Our target is a DUF2913 family protein from Enterobacterales.

Here is its sequence: MAPDIDTLLRLGRQQGPAAGLLKRLEYLHQSCTEPLAQQSDLFRLTHAIEYLRAQGWVNAVVSDEEWEPESLYAEYADVSALLVRKSELLRHFTEQGRQSAPVDFIVAGDSRVVGDILSVRELRYVIREQHEDGCLLSLLPSADISGE

And here is the minibinder we start from: GVEEEVEELVEEFEELMEEEGIEIPPEILENVVEVFREFMENRGGKKYSRKELISLLIFILFVYLLAKENGLKPIIVFLYDKNGDFFPLVFMEN

Predicted structure:
Amino acid sequence: MAPDIDTLLRLGRQQGPAAGLLKRLEYLHQSCTEPLAQQSDLFRLTHAIEYLRAQGWVNAVVSDEEWEPESLYAEYADVSALLVRKSELLRHFTEQGRQSAPVDFIVAGDSRVVGDILSVRELRYVIREQHEDGCLLSLLPSADISGE
Amino acid sequence: GVEEEVEELVEEFEELMEEEGIEIPPEILENVVEVFREFMENRGGKKYSRKELISLLIFILFVYLLAKENGLKPIIVFLYDKNGDFFPLVFMEN
């Protein structure tokens, strides 16, 4: 690893993380020093989120205090939106980016679009609840990859 | 305004990098500043400390330098909550 990258890692640790930046630095360092075939669950989810954004979807994180599905469906009724529960996004991925527990999403819009984009990236999900204005979707860990 | 704040923070960031002996290629600095400016325009009314903002600049530079070293193209995605708190996501593509 180039000396400048090692220096930035040390500075990031010393400056203290804003919004989990330290965990992100470690994740990125590991992801880029390993073969591309070892793409993590978090990497694949991030790619899916960016693809949806490029297709016009609004993407946001929602705190536990604001996680009220009926209110969120109403708030995003006029757009296509993918909302992820902030605490789960923060806590349900390992330092290597492997998903360790379910991560809940609220989909305002066509859940088949979201489901297809997740499936193409080998991400597993279930629809927990169907509502008039959208759905509650849970992204599931890759149970069959244990011990890879 | 935001432009003046960005200029001041980038200047402080560049001084820190010089102190640490890091030379930033000009094209990388342009990308870093562009990503940071977009963040500063989209954060809403939330105030961040200077330390937090410098840490974000360090993070963005790290992403770009790491991507360059590995021959990859970085994509940085910021997700925001209603309070303006952000959650950065990054992926690298060939």
């Amino acid at each position: 690893m180039a000396p400048d990258i090692d220096t930035l890692l040390r500075l990031g640790r010393q400056q203290g993380p804003a919004a989990g930046l330290l965990k992100r630095l470690e994740y990125l360092h590991q992801s880029c020093t390993e073969p591309l075939a070892q793409q993590s669950d978090l990497f694949r989810l991030t790619h899916a989120i960016e693809y949806l954004r490029a297709q016009g979807w609004v993407n946001a994180v929602v705190s536990d205090e604001e996680w009220e599905p009926e209110s969120l469906y109403a708030e995003y009724a006029d757009v296509s939106a993918l909302l992820v529960r902030k605490s789960e996004l923060l806590r349900h991925f390992t330092e290597q980016g492997r998903q360790s527990a379910p991560v809940d999403f609220i989909v305002a819009g066509d859940s088949r679009v979201v489901g297809d984009i997740l499936s193409v990236r080998e991400l597993r999900y279930v629809i927990r609840e169907q509502h008039e204005d959208g759905c509650l979707l849970s992204l599931l860990p890759s149970a069959d990859i244990s011990g890879e | 305004g935001v432009e003046e704040e960005v200029e001041e923070l980038v200047e402080e960031f560049e001084e820190l990098m010089e102190e640490e002996g890091i030379e930033i290629p000009p094209e990388i600095l342009e990308n870093v500043v562009e990503v940071f400016r977009e963040f500063m325009e989209n954060r809403g009314g939330k105030k961040y400390s200077r330390k937090e903002l410098i840490s974000l600049l360090i993070f963005i530079l790290f992403v770009y330098l790491l991507a360059k070293e590995n021959g990859l193209k970085p994509i940085i995605v910021f997700l925001y909550d209603k309070n303006g708190d952000f959650f950065p996501l990054v992926f690298m593509e060939n």

Every structure and outcome that follows is a computational prediction, and none is a measurement from the bench.

We begin with K82L, in the loop between the binder's two strands, and it is predicted to be neutral. The lysine rests against the target's E66 and forms a salt bridge with its E75. Leucine keeps the E66 contact but has no charge to offer E75. That salt bridge seems to be worth little, as is often the case where water competes for the charges. The starting design remains the running best.

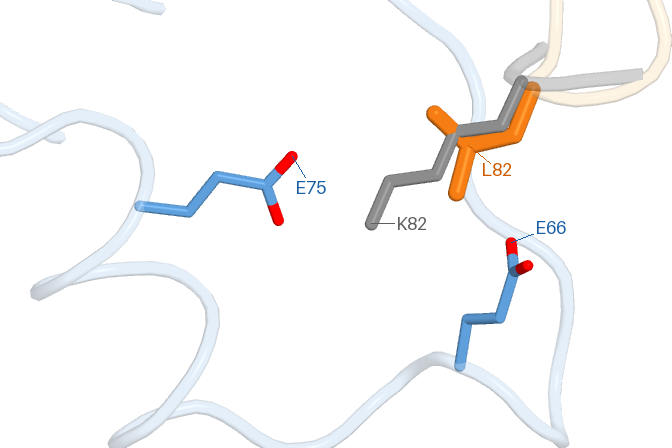
K82L beside target residues E66 and E75, with the old side chain in gray, the new one in orange and the target's residues in blue. Dashes in these pictures mark polar contacts in a single prediction; the text follows the consensus of the predictions, so the two can differ.

Round two takes us to the binder's first strand with L79A, which ranks lower. Leucine lies against N59 and V61 in a strand of the target, whereas the alanine cannot be placed with any certainty. A methyl group is probably too short to bridge the same gap, so we keep the leucine.

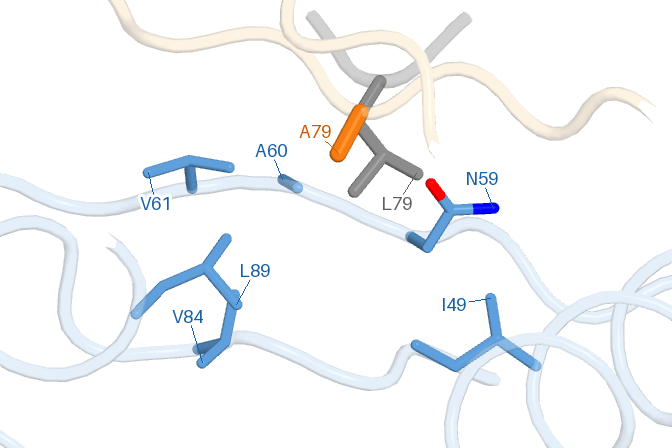
L79A, with target residues I49, N59, A60 and V61.

Next is M92F, in the second strand, and the ranking hardly moves. Methionine touches the target's C32. Phenylalanine reaches its L28 and F43 as well, and the binder's L72 picks up target L36. So this greasy patch appears to have room for a ring, but extra contacts do not automatically make a better design. Methionine stays.

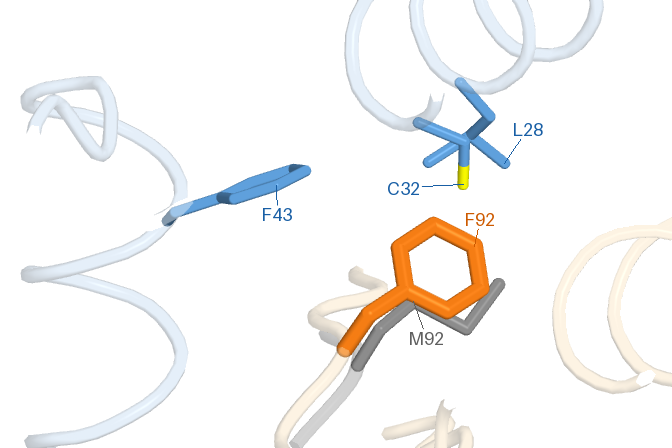
M92F among target residues L28, C32 and F43.

In round four, I22S, in the loop after the binder's first helix, is expected to leave binding about the same. Isoleucine covers the target's D4, T7 and L8, while the small, polar serine meets P3 instead. Its neighbours adjust: binder M17 and P25 gain target P3 and A2, respectively, and binder E23 makes a backbone hydrogen bond with target M1, although binder E69 lets go of A2. The gains may simply offset the losses. We stay with isoleucine.

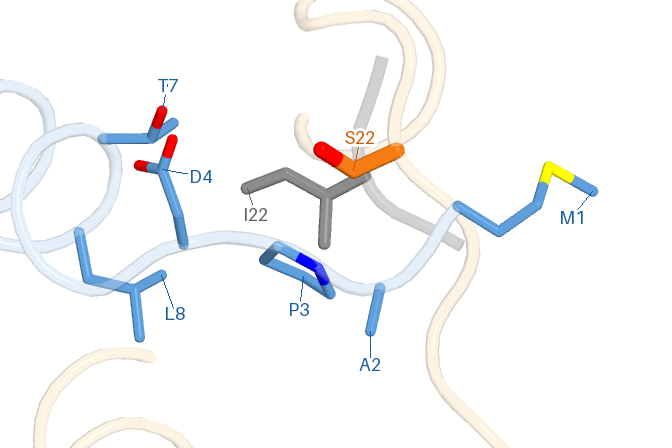
I22S, with target residues M1, A2, P3, D4, T7 and L8.

Close by, in the first helix, E20D also ranks level with the running best. Aspartate has the same charge on a shorter arm, and it touches the target's L11 just as glutamate does. Elsewhere, binder I58 loses target Q15 and binder F86 loses target A19, at no evident cost. The substitution is not carried forward.

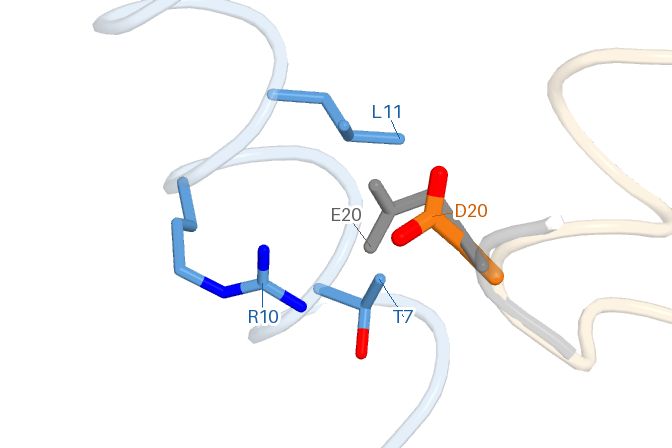
E20D near target residues T7, R10 and L11.

Round six, L89N in the binder's second strand, is predicted to diminish binding. The leucine leans on the target's T46, while asparagine has no reliably modelled position. These two side chains are not far apart in size, which suggests that the trouble lies in trading hydrocarbon for a polar amide. We are still on the starting design.

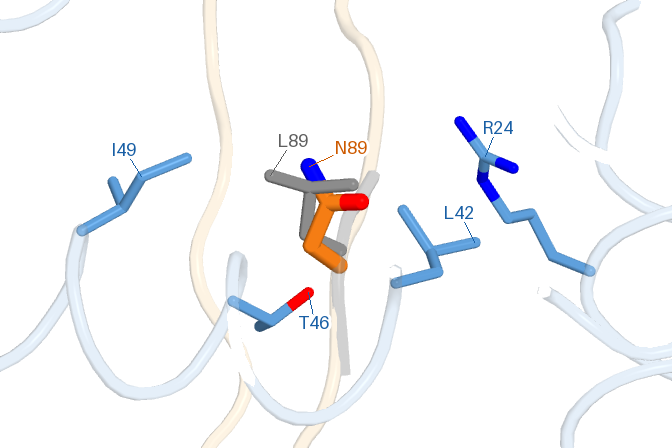
Binder substitution L89N, with target residues R24, L42, T46 and I49.

Now move two places along that strand to F91A. This variant ranks far higher. Phenylalanine sits against a target helix, touching F43, T46, H47 and E50, and alanine keeps all of these but E50. Look at what happens around it: binder M92 gains a contact with target F43 and a backbone hydrogen bond to H47, and binder I75 also reaches H47, though binder E69 slips off target A2. A plausible reading is that the bulky ring holds the strand away from the helix, and a methyl group lets it settle. F91A becomes the running best.

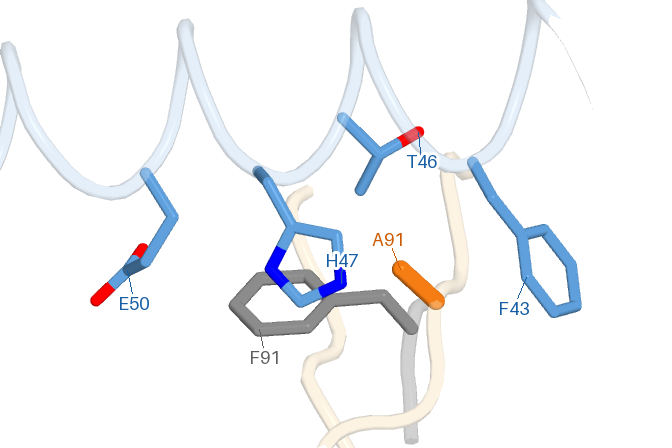
F91A facing target residues F43, T46, H47 and E50.

At the same position, A91E is expected to give a weaker binder. Glutamate still touches the target's F43 and T46 but loses H47. Binder M92 gives up both its F43 contact and its hydrogen bond to H47, while binder E69 returns to target A2. Much of the previous rearrangement is undone, which fits the idea that this spot suits a small side chain. A negative charge near the target's E50 may not help either. We hold on to alanine.

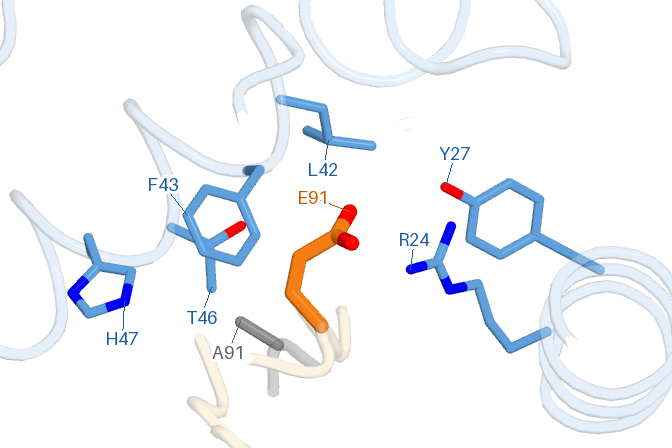
A91E, with target residues including F43, T46 and H47.

Round nine tries L89Q on the binder, and it is predicted to be strongly deleterious. Glutamine preserves the contact with target T46 and even adds a hydrogen bond to R24. Meanwhile, binder F87 shifts from the target's L89 toward its V61 and K86, binder P88 gains target L21, and binder M92 loses its hydrogen bond to H47. Both amides have now fared worse than leucine, so the position seems to need a nonpolar side chain more than a new hydrogen bond. Leucine stays.

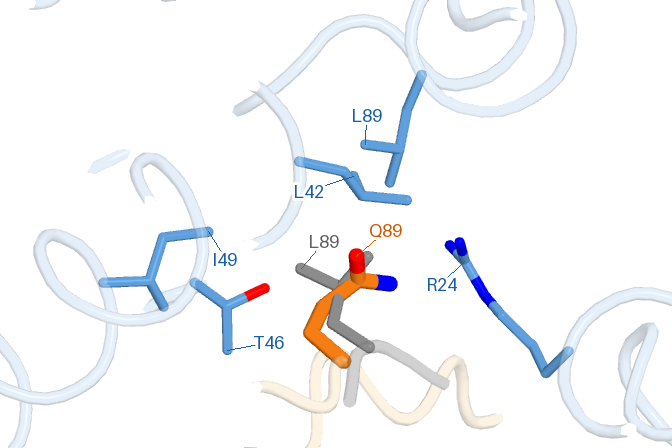
Binder substitution L89Q, with the target's R24, L42, T46, I49 and L89.

Back in the first strand, Y80L makes no real difference to the ranking. This residue hydrogen-bonds to the target's V61, main chain to main chain, and leucine can do that just as tyrosine does. The running best still carries only F91A.

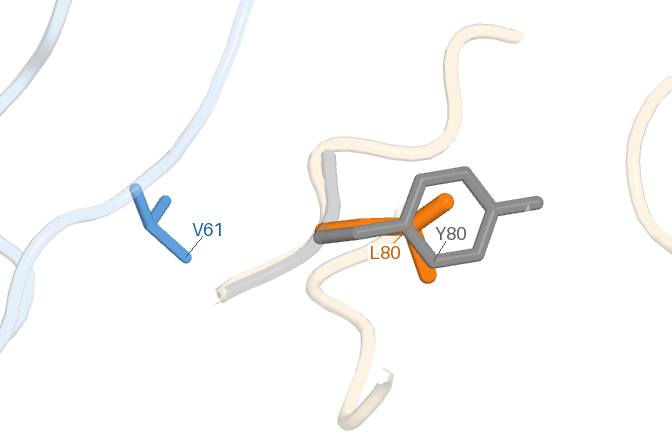
Y80L next to target residue V61.

Round eleven is L61I, in the binder's third helix, and its predicted effect is neutral. Either isomer touches the target's L8, although with isoleucine the binder's nearby I58 loses its own L8 contact. The site appears to tolerate a change in branching between these hydrophobic side chains, and we leave it as leucine.

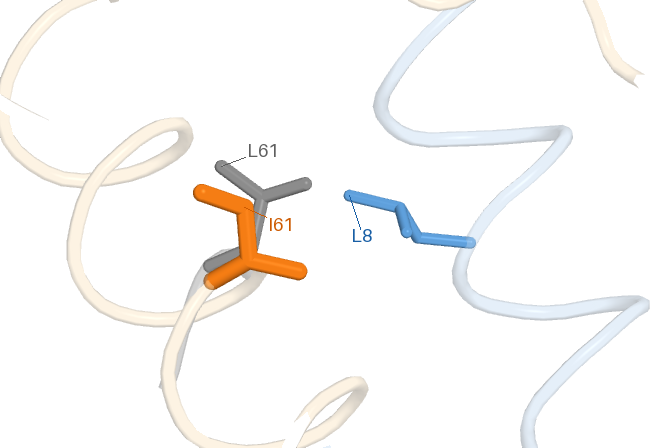
Binder substitution L61I beside target residue L8.

With M92G, in the second strand, the design ranks lower. Glycine retains the backbone hydrogen bond to the target's H47, but has no side chain to lay against C32 and F43. Binder A91 also loses H47. Farther off, binder V63 replaces F59 against target L28, and binder L56 and F86 gain target L21. Since phenylalanine was tolerated here earlier, the likely need is for hydrophobic bulk, though glycine's flexibility could also loosen the strand. We keep methionine.

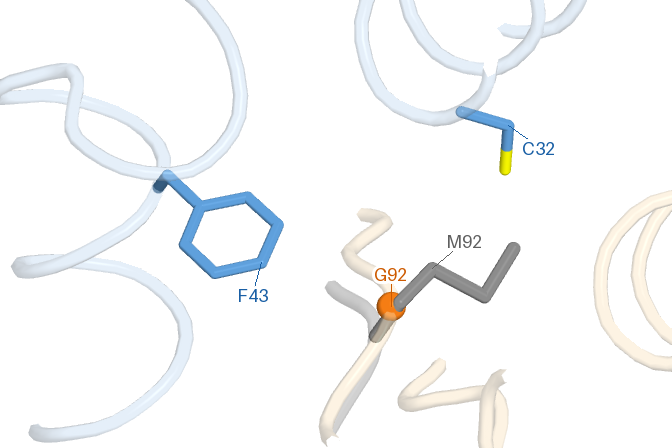
M92G, with target residues C32 and F43.

Round thirteen brings D85Q, early in the second strand, and predicted binding is essentially unchanged. The aspartate forms a salt bridge with the target's K86 in the starting design, but in the running best it only grazes that lysine. Glutamine finds no lasting partner on the target. There seems to be little to lose here, and the running best stands.

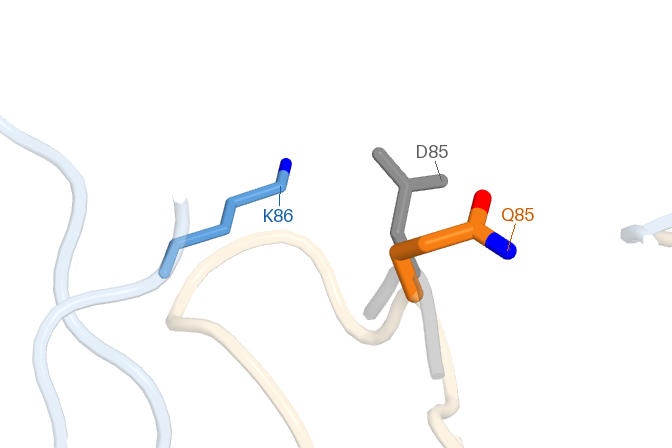
D85Q near target residue K86.

We return to the first strand for Y80F, which is predicted to boost binding. Removing the hydroxyl leaves the backbone hydrogen bond with target V61 intact, and the only other change is that binder I58 loses target L8. The contacts do not explain the gain. Nor is losing the hydroxyl enough by itself, since leucine lacks it too and ranks level with tyrosine. Y80F joins F91A in the running best.

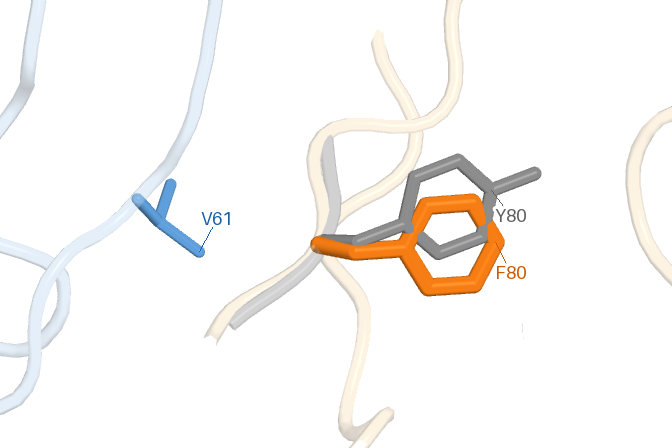
Y80F next to target residue V61.

In round fifteen, I75K, also in the first strand, is expected to make a much weaker binder. Isoleucine lies against the target's H47 and E50, and lysine keeps only E50. You might expect a salt bridge with that glutamate, but none appears. The branched, nonpolar side chain probably fits this surface and supports the strand better than a flexible, charged one that is costly to take out of water. Isoleucine stays.

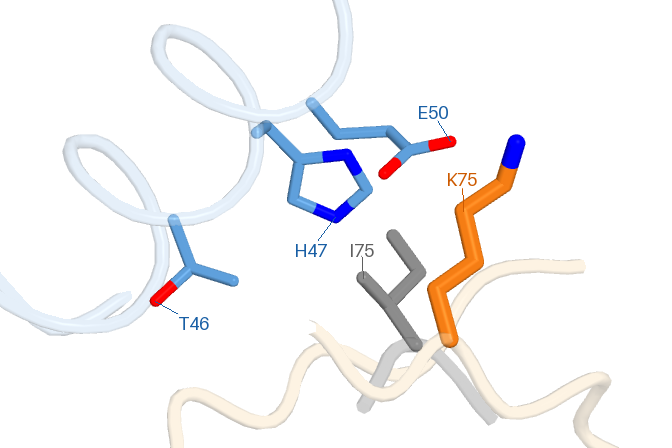
I75K, with target residues T46, H47 and E50.

Then comes P88Y, in the second strand, ranking about even with the running best. Proline touches the target's R24 and hydrogen-bonds to it through the backbone. Tyrosine drops that bond but contacts both R24 and L21, while binder F59 and F62 lose target R24 and H29, respectively. It looks like an even trade, and we retain proline.

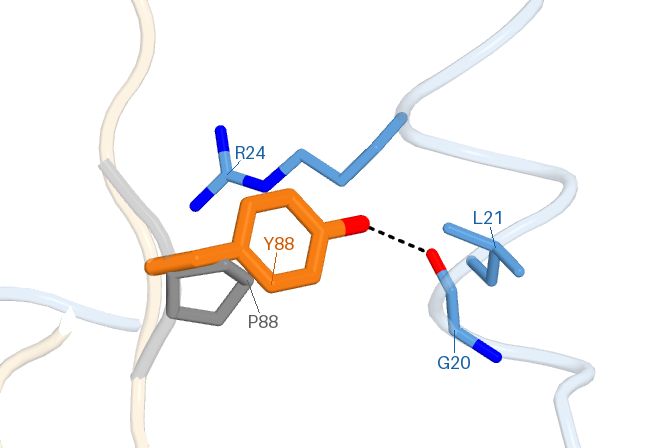
P88Y among target residues G20, L21 and R24.

Round seventeen changes the residue next door, and F87I is predicted to be beneficial. Isoleucine meets the same target leucines, L89 and L90, as phenylalanine does. Elsewhere, binder V63 and M92 gain target L28 as binder F59 leaves it, and binder A91 loses target H47. Isoleucine is well suited to strands and may nest more comfortably against the leucines, although the repacking around L28 could matter too. This substitution is carried forward.

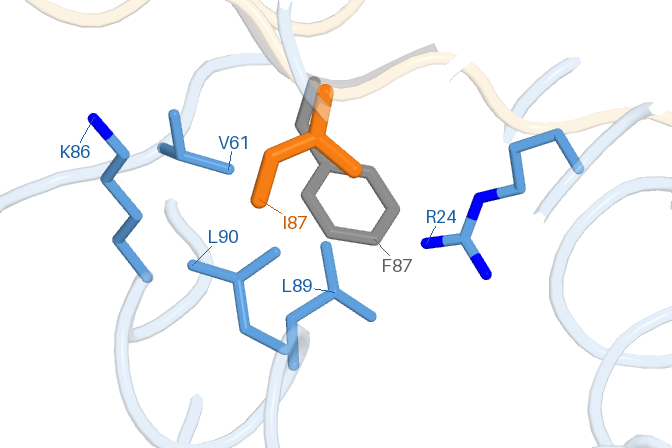
F87I, with the target's R24, V61, K86, L89 and L90.

That gives us the best design overall, which combines Y80F, F87I and F91A and ranks far higher than the start, with a confidently modelled interface.

Here is its sequence: GVEEEVEELVEEFEELMEEEGIEIPPEILENVVEVFREFMENRGGKKYSRKELISLLIFILFVYLLAKENGLKPIIVFLFDKNGDFIPLVAMEN

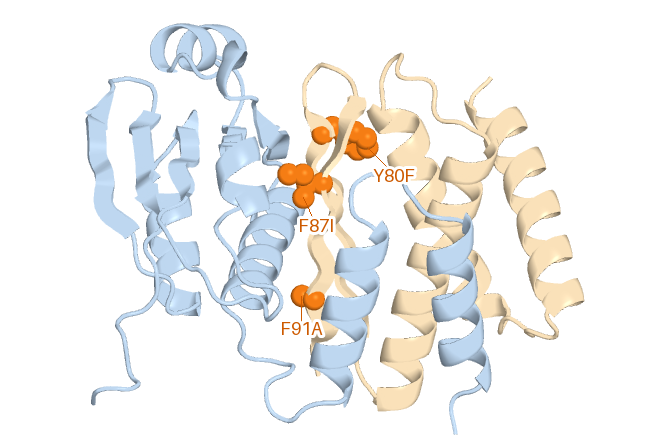
The final complex, with the target in pale blue, the binder in pale orange and the side chains changed by Y80F, F87I and F91A as orange spheres.

So what does this target want from a binder? In the model, the binder's third helix lays I58, F59, L61, F62, V63 and L66 across a hydrophobic face that includes the target's I5, L8, L21, L25 and L28, though these rounds hardly test that helix. The clearest lessons come from the strands. There the predictions favor substantial nonpolar side chains: binder I75 against target H47 and E50, binder L79 against target N59 and V61, binder L89 against target T46, and methionine or phenylalanine at binder position 92 against target C32 and F43.

Size has to suit the site, however. At binder position 91, facing the target's F43 and T46, the predictions favor a small alanine over glutamate and, by a wide margin, over phenylalanine. They prefer isoleucine to phenylalanine at 87, and phenylalanine to tyrosine at 80, where the backbone pairs with target V61. They are largely indifferent to losing the binder's charge at 82 or 85. What they advise us to avoid is bulk at 91, cutting back the side chain at 79 or 92, and putting a polar amide at 89 or a lysine at 75, even when a tempting polar partner sits nearby.